# Antibody Fv design against a NifU family protein

The target was a NifU family protein from Actinomycetes bacterium.

Target sequence: MSEQATLIEGNLTDLSTALAADGYRLSVADVSAHGLRLDIEALSDACPDCLVPPPVMETIVRAAIPDADRFTTIDITYPEAATTHG

Starting Fv, numbered sequentially along each chain: VH: QVQLVQSGAEVKKTGSSVKVSCKASGYDFDKYFTHWVRQAPGQALEWMGHFFIYFDTTKYNDKFKGRVTLTVDRSMSTAYMELSSLRSEDTAMYYCKTSPNFEEYWGQGTMVTVSS VL: DIVMTQSPDSLAVSLGERATINCKSSQSLLSDEFGLGALTWYQQKPGQPPKLLIYWASLLDSGVPDRFSGSGSGTDFTLTISSLQAEDVAVYYCQNYYKHTSTFGQGTKVEIK

Here is the predicted structure of the unmutated complex.
Amino acid sequence: MSEQATLIEGNLTDLSTALAADGYRLSVADVSAHGLRLDIEALSDACPDCLVPPPVMETIVRAAIPDADRFTTIDITYPEAATTHG
Amino acid sequence: QVQLVQSGAEVKKTGSSVKVSCKASGYDFDKYFTHWVRQAPGQALEWMGHFFIYFDTTKYNDKFKGRVTLTVDRSMSTAYMELSSLRSEDTAMYYCKTSPNFEEYWGQGTMVTVSS
Amino acid sequence: DIVMTQSPDSLAVSLGERATINCKSSQSLLSDEFGLGALTWYQQKPGQPPKLLIYWASLLDSGVPDRFSGSGSGTDFTLTISSLQAEDVAVYYCQNYYKHTSTFGQGTKVEIK
Repeated sequence: MSEQATLIEGNLTDLSTALAADGYRLSVADVSAHGLRLDIEALSDACPDCLVPPPVMETIVRAAIPDADRFTTIDITYPEAATTHG
Repeated sequence: QVQLVQSGAEVKKTGSSVKVSCKASGYDFDKYFTHWVRQAPGQALEWMGHFFIYFDTTKYNDKFKGRVTLTVDRSMSTAYMELSSLRSEDTAMYYCKTSPNFEEYWGQGTMVTVSS
Repeated sequence: DIVMTQSPDSLAVSLGERATINCKSSQSLLSDEFGLGALTWYQQKPGQPPKLLIYWASLLDSGVPDRFSGSGSGTDFTLTISSLQAEDVAVYYCQNYYKHTSTFGQGTKVEIK
């Protein structure tokens, strides 16, 4: 994991903690100069209606990262089970 | 197209059990939650529980603890709700529900009437 | 247990006028990390299963007309129909779905005045 990925994970600690409480694991899959790829994995205790839809999640992620505007793309992969209400 | 088709209406006596089926098509049944919700005539909706098929795990509303059993048959893409020790208060419309691809789908409902 | 209380129990509104339904939860539904209330609104017509209208207090489900809107994020939530249409006659339910539990409000019946 790159130093950039470690810094991004640090910025996302509060979000990761909230997601873990609902049975989801957030991880940084890839960081480039202008791209960010995140993965959300459902765990066995996942709450089916406890995620916001991807566009709302991107807004939250951008708000948590200093200089998030450098990322022209933030790609957040949802688990299939979490494609319910949101 | 996603479709949930439930079994037909049931008339049961108090103390017996009922098993309602919910056959799924049009999506990958094994990857999603299936929820069960009931509604007594003229009353509010009541969540009974869900089955998270991917991990083969369940959660139940504590008000039904011990009386509700949720199961699935993956080969038939069918979910089941069994309610035991039936009481007259269990007279209700029973629904299954799922939400693949951010869209919510409900079965047509199964009326269960419980009489002495 | 989170208790969901709707008001009023029934509401009569003239066609084209605004209908407002309130829902109060016994504890806060605010997600600090998402900034949204964990509250869903359903519409139910006689003989039909419920239809999802709004989730996360204010996000419209796909295909729901723009005259429907939701607000609130803590304990006090509102569903608004800006211009009531004949097809909007139904019972409306609020629901929380928080930490793998779910409870519904008692429902609000909306009728044409």

All structures and outcomes here reflect how a structure prediction model saw the interface, and none was measured in a lab.

## The heavy-chain loops and their light-chain neighbours

The first mutant carried VH S99R, in CDR-H3, where serine rested against target T84. It scored far below the starting design. The complex could not be placed reliably, perhaps because the site had no room for a long, charged side chain.

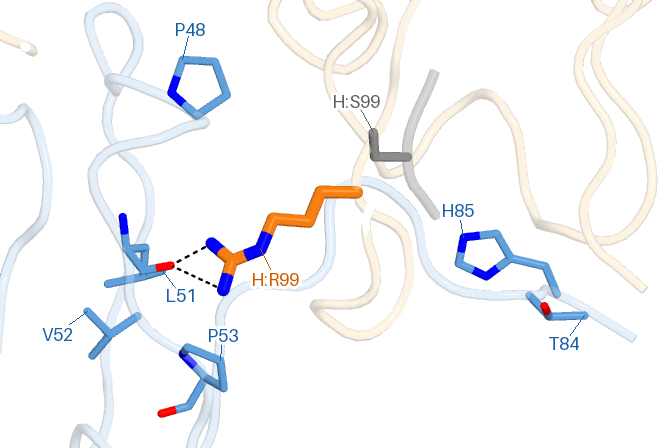
VH S99R near target P48, T84 and H85, with the old side chain gray, the new one orange and target residues blue. Only one of the repeated predictions is pictured each time, with dashes for its possible hydrogen bonds; only those that persist from model to model count as bonds in the text.

VH Y32H and F55Y came together. Y32 in CDR-H1 had touched target E80 and A81, while F55 in CDR-H2 lay along target A42, L43 and S44. The mutant came out ahead in the prediction and became the current lead. H32 hydrogen-bonded to the E80 backbone, and Y55 kept its packing while bonding to the A42 backbone, although VL H100 lost a bond to target D45. Either new bond could have explained the gain.

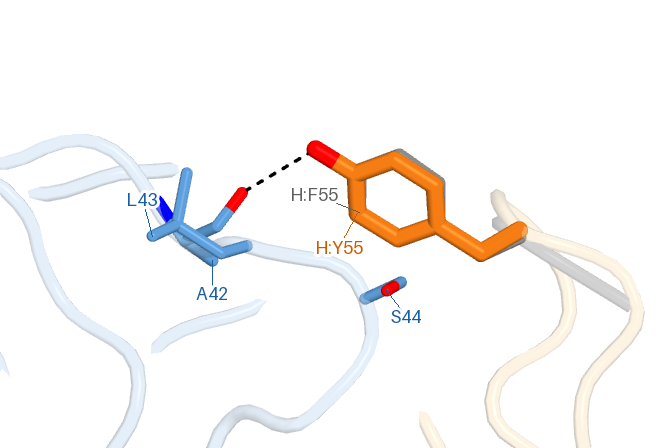
VH F55Y beside target A42, L43 and S44.

VH S99Y replaced the serine, now against target T83, with an aromatic ring. The mutant underperformed the current lead badly in silico and yielded no dependable complex. Since tyrosine is uncharged, bulk was the likelier problem it shared with arginine.

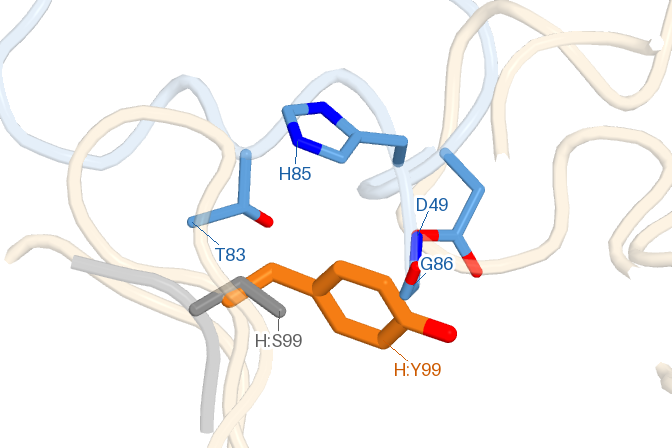
VH S99Y laid onto the earlier design's pose, near target D49, T83, H85 and G86.

VL F34T changed a CDR-L1 ring that contacted target V52, M57 and I60. The modelled interaction got weaker. Threonine reached V52 and I60 but not M57, and VL H100 regained its bond to target D45. The small, polar side chain probably covered this hydrophobic patch less well.

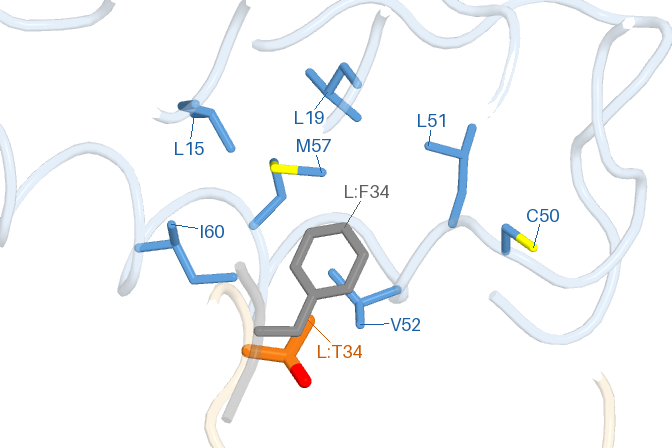
VL F34T among target L15, L19, V52, M57 and I60.

VH F33Y added a hydroxyl to the CDR-H1 ring that sat against target A46, P48 and A81. This mutant fell far behind in the prediction. No trustworthy pose emerged, suggesting that the nonpolar site could not fit or satisfy the hydroxyl.

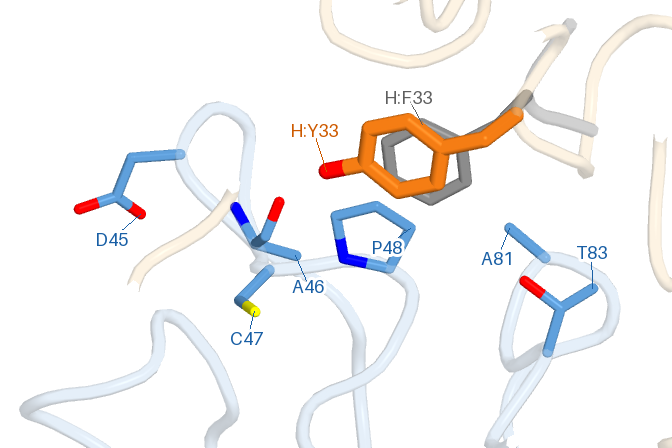
VH F33Y laid onto the earlier design's pose, near target A46, P48 and A81.

The same VH F33Y was paired with VL Y55Q, at a framework tyrosine touching target P53 and H85. The pair scored far below the current lead, again without a reliable pose. F33Y had done as much alone, so the effect of glutamine remained unknown.

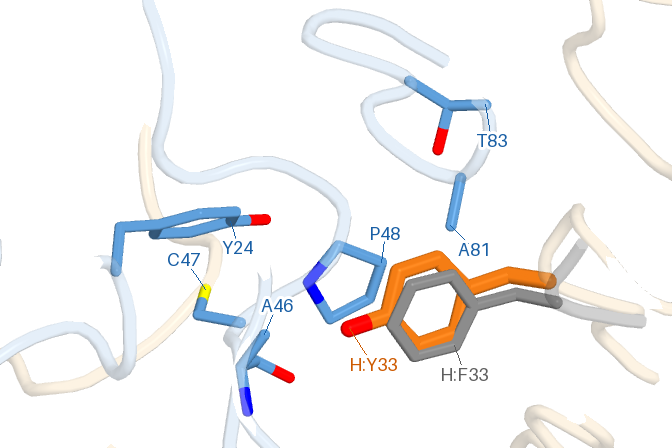
VH F33Y laid onto the earlier design's pose, with target Y24, A46, P48 and A81.

## CDR-L1 and the heavy-chain aromatics

VL E33V replaced a glutamate that touched target A18 and lay near the like-charged target D22. The modelled interaction got stronger, and this mutant became the current lead. Valine contacted target L15 and A18, and VH N101 gained a backbone hydrogen bond to target T83. Trading repulsion for nonpolar contact probably suited this acidic, partly hydrophobic helix.

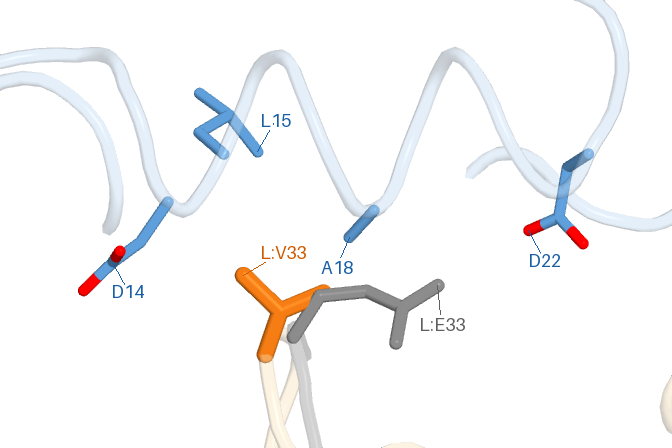
VL E33V beside target D14, L15, A18 and D22.

VH F33Y returned with VH S99D, altering the residues against target A46, P48 and A81 and against T84, respectively. The result was far behind in the prediction. The binding mode was uncertain, and F33Y's presence prevented any separate judgment of aspartate.

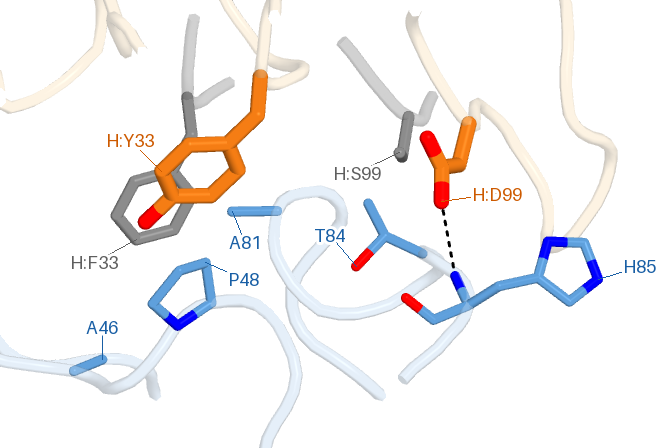
VH F33Y and S99D near target A46, P48, A81, T84 and H85.

VH F52Y and Y55T both fell in CDR-H2. F52 had bridged target A42 and A81, and Y55 had covered A42 to S44 while bonding to the A42 backbone. The mutant underperformed by a wide margin in silico. Y52 kept only A42 and T55 only S44, while VH H32, S99 and N101 also lost interactions. Reduced coverage here may have loosened neighbouring loops, though neither replacement was isolated.

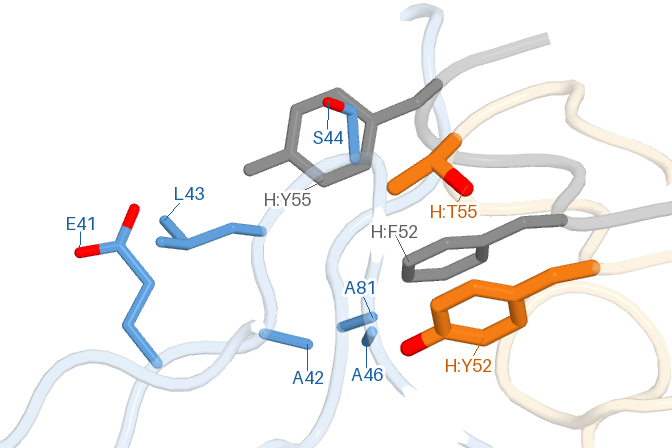
VH F52Y and Y55T near target A42, L43, S44 and A81.

VH H32W and F52V replaced the histidine bonded to target E80 and the ring against target A42 and A81. The modelled interaction became much weaker. The pose shifted: W32 made no lasting contact, V52 met target P48, and VH F33 left target A46 and A81. Enlarging one side chain while shrinking the other probably spoiled the fit, despite new contacts elsewhere.

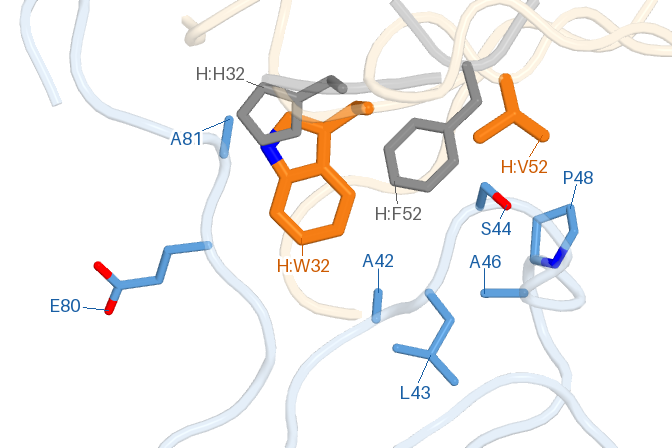
VH H32W and F52V with target A42, P48, E80 and A81.

## The light-chain loops and the target's central loop

VL V33I and W56V were combined. V33 had touched target L15 and A18, while W56 in CDR-L2 covered target C50, L51 and V52 and bonded to the L51 backbone. This mutant scored far below the current lead and could not be positioned with confidence. Losing the large indole seemed the likelier cause, but isoleucine was not tested alone.

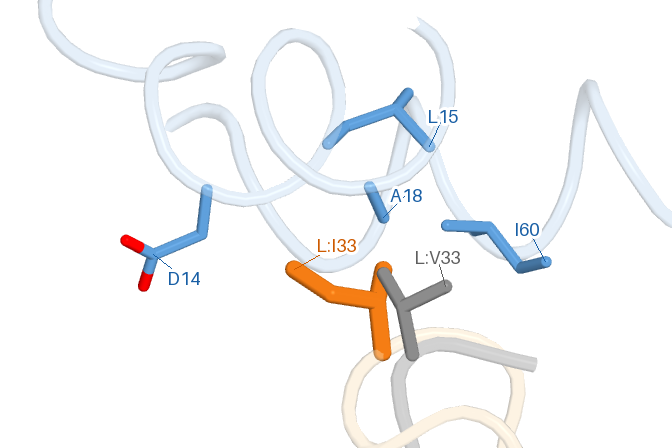
VL V33I near target D14, L15, A18 and I60.

VL S31K in CDR-L1 and S102R in CDR-L3 replaced serines that had no persistent contact with the target. The mutant outperformed the current lead in silico and took its place. K31 formed a salt bridge with target D22, and R102 bonded to the target P48 backbone. VL F34 also reached target L19, while VL Y55 lost a bond to target G86. Long, positive side chains plausibly suited this acidic target, though their separate shares were unknown.

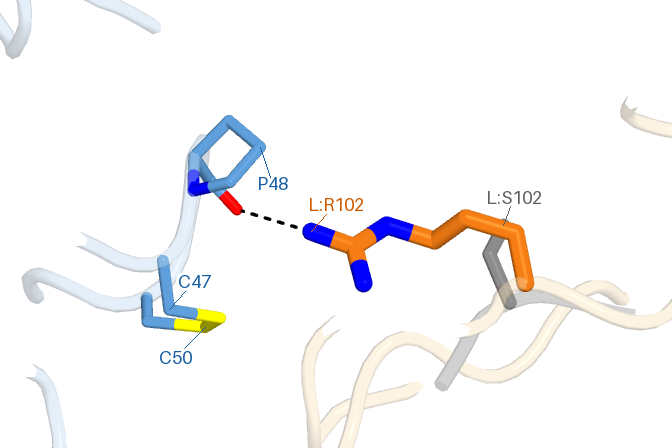
VL S102R beside target C47, P48 and C50.

VH F33T and VL R102M altered the ring against target A46, P48 and A81 and the arginine bonded to P48. The pair came out far behind in the prediction. T33 retained only P48, M102 merely grazed target D49, and VH H32 and T57 lost bonds to the target backbone. Weakening two contacts around P48 at once probably unsettled the interface.

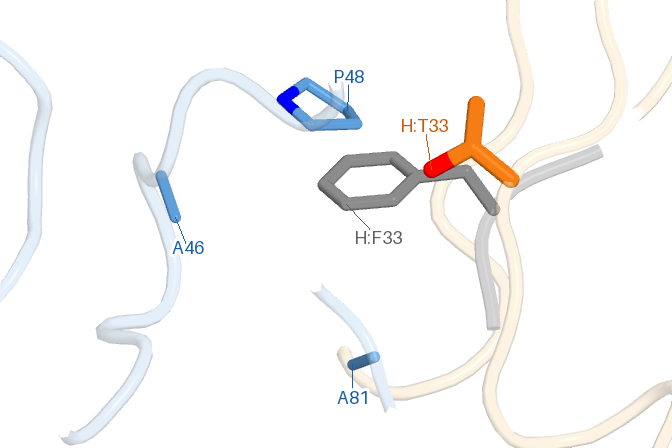
VH F33T near target A46, P48 and A81.

VL L36M and D61T changed residues that only brushed the target, L36 at V52 and V56, and D61 at H85. The mutant scored about level with the current lead, which was kept. M36 made the same faint contacts and T61 had no regular partner, consistent with both positions being peripheral.

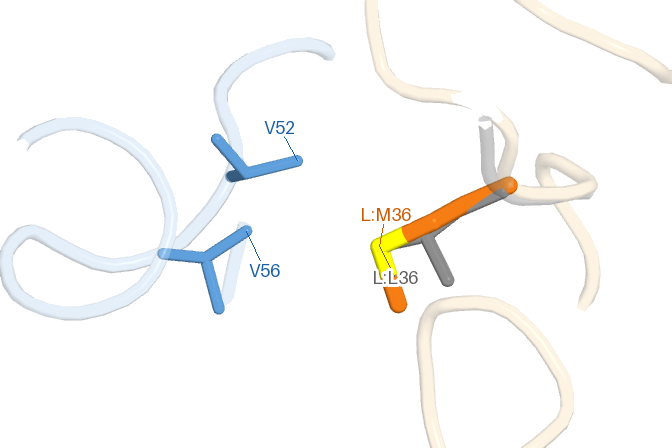
VL L36M near target V52 and V56.

## Contacts around target E80, C50 and T83

VH D28N neutralized a CDR-H1 aspartate close to the like-charged target E80. The modelled interaction was essentially unchanged, and the replacement was not kept. N28 only skimmed E80, and VH H32 lost its bond to that residue's backbone, possibly offsetting any relief from repulsion.

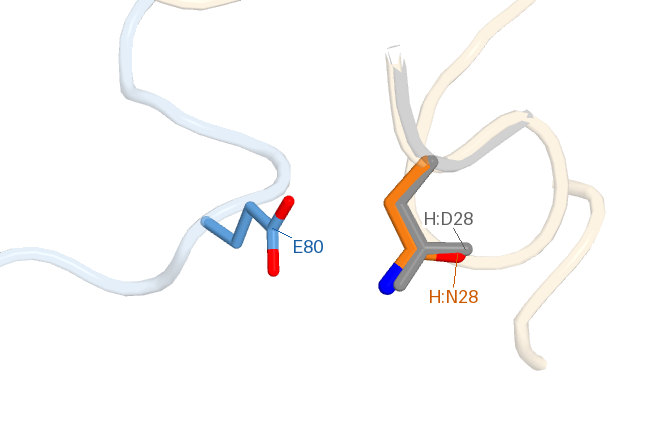
VH D28N beside target E80.

VL W56F replaced the tryptophan that covered target C50 to V52 and bonded to the L51 backbone. It underperformed in silico. Phenylalanine touched the same residues but lacked the hydrogen bond, and added contacts from VL F34 to target L15 and A18 did not compensate. The indole NH therefore probably mattered.

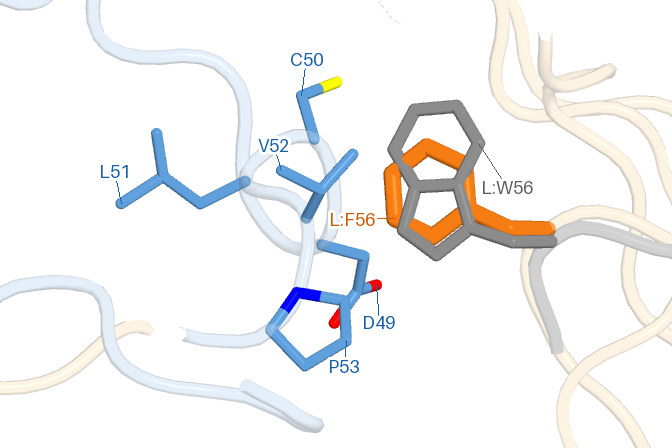
VL W56F against target C50, L51 and V52.

VL Y97F removed the hydroxyl from a CDR-L3 ring resting on target D49. The mutant came out roughly even in the prediction and was not adopted. F97 touched target D49 and C50, VL R102 gained a salt bridge with D49, and VL F34 lost target L19. The hydroxyl appeared dispensable.

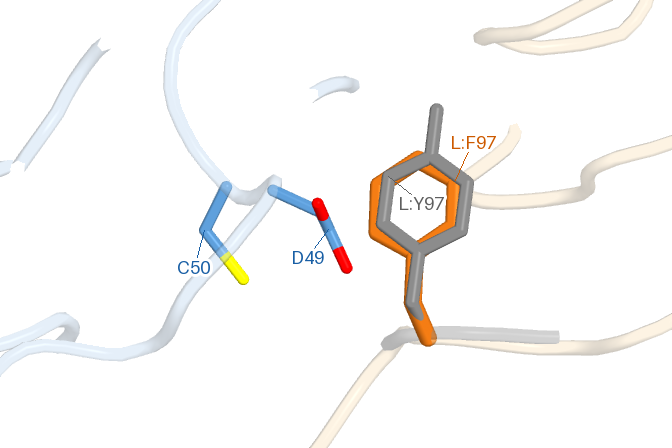
VL Y97F beside target D49 and C50.

VH N101D and E104A changed CDR-H3 residues that hydrogen-bonded to target T83 and H85, respectively. The mutant scored about the same as the current lead, which stayed in place. D101 had only marginal contact with T83, A104 had no consistent partner, and VH F102 gained target P53. The contacts did not explain why losing those bonds cost so little.

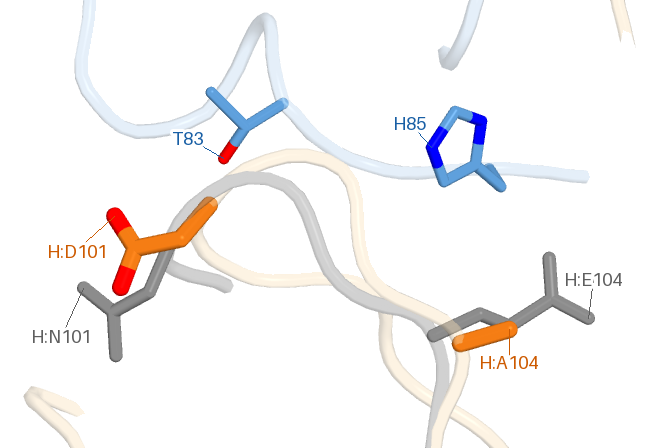
VH N101D and E104A near target T83 and H85.

## What the predictions favored

The best design carried VH Y32H and F55Y with VL S31K, E33V and S102R. It scored far above the starting design, with a confidently predicted interface.

Final sequence: VH: QVQLVQSGAEVKKTGSSVKVSCKASGYDFDKHFTHWVRQAPGQALEWMGHFFIYYDTTKYNDKFKGRVTLTVDRSMSTAYMELSSLRSEDTAMYYCKTSPNFEEYWGQGTMVTVSS VL: DIVMTQSPDSLAVSLGERATINCKSSQSLLKDVFGLGALTWYQQKPGQPPKLLIYWASLLDSGVPDRFSGSGSGTDFTLTISSLQAEDVAVYYCQNYYKHTRTFGQGTKVEIK

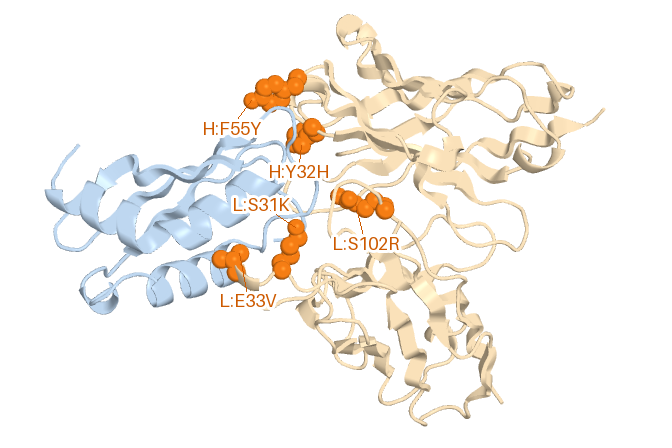
The final complex, with the target pale blue, the binder pale orange and side chains changed from the start as orange spheres.

The predictions favored aromatic side chains on the target's nonpolar patches: phenylalanine at VH 33 against A46, P48 and A81, phenylalanine at VL 34 against V52, M57 and I60, and tryptophan at VL 56, where it could also bond to target L51. VH F52 and Y55 covered the stretch around target A42, with support only from paired replacements. VH F102 lay along target T83 to G86 but was never varied.

Near the helix bearing target D22, the predictions preferred valine to glutamate at VL 33. They also favored, in pairs, VL K31 with R102 and VH H32 with Y55, all of which supplied a salt bridge or a hydrogen bond to the target backbone. Changes at VH 28, 101 and 104 and VL 36, 61 and 97 made little difference. The replacements to avoid, by these predictions, were bulky residues at VH 99, tyrosine at VH 33, threonine at VL 34 and loss of the indole at VL 56.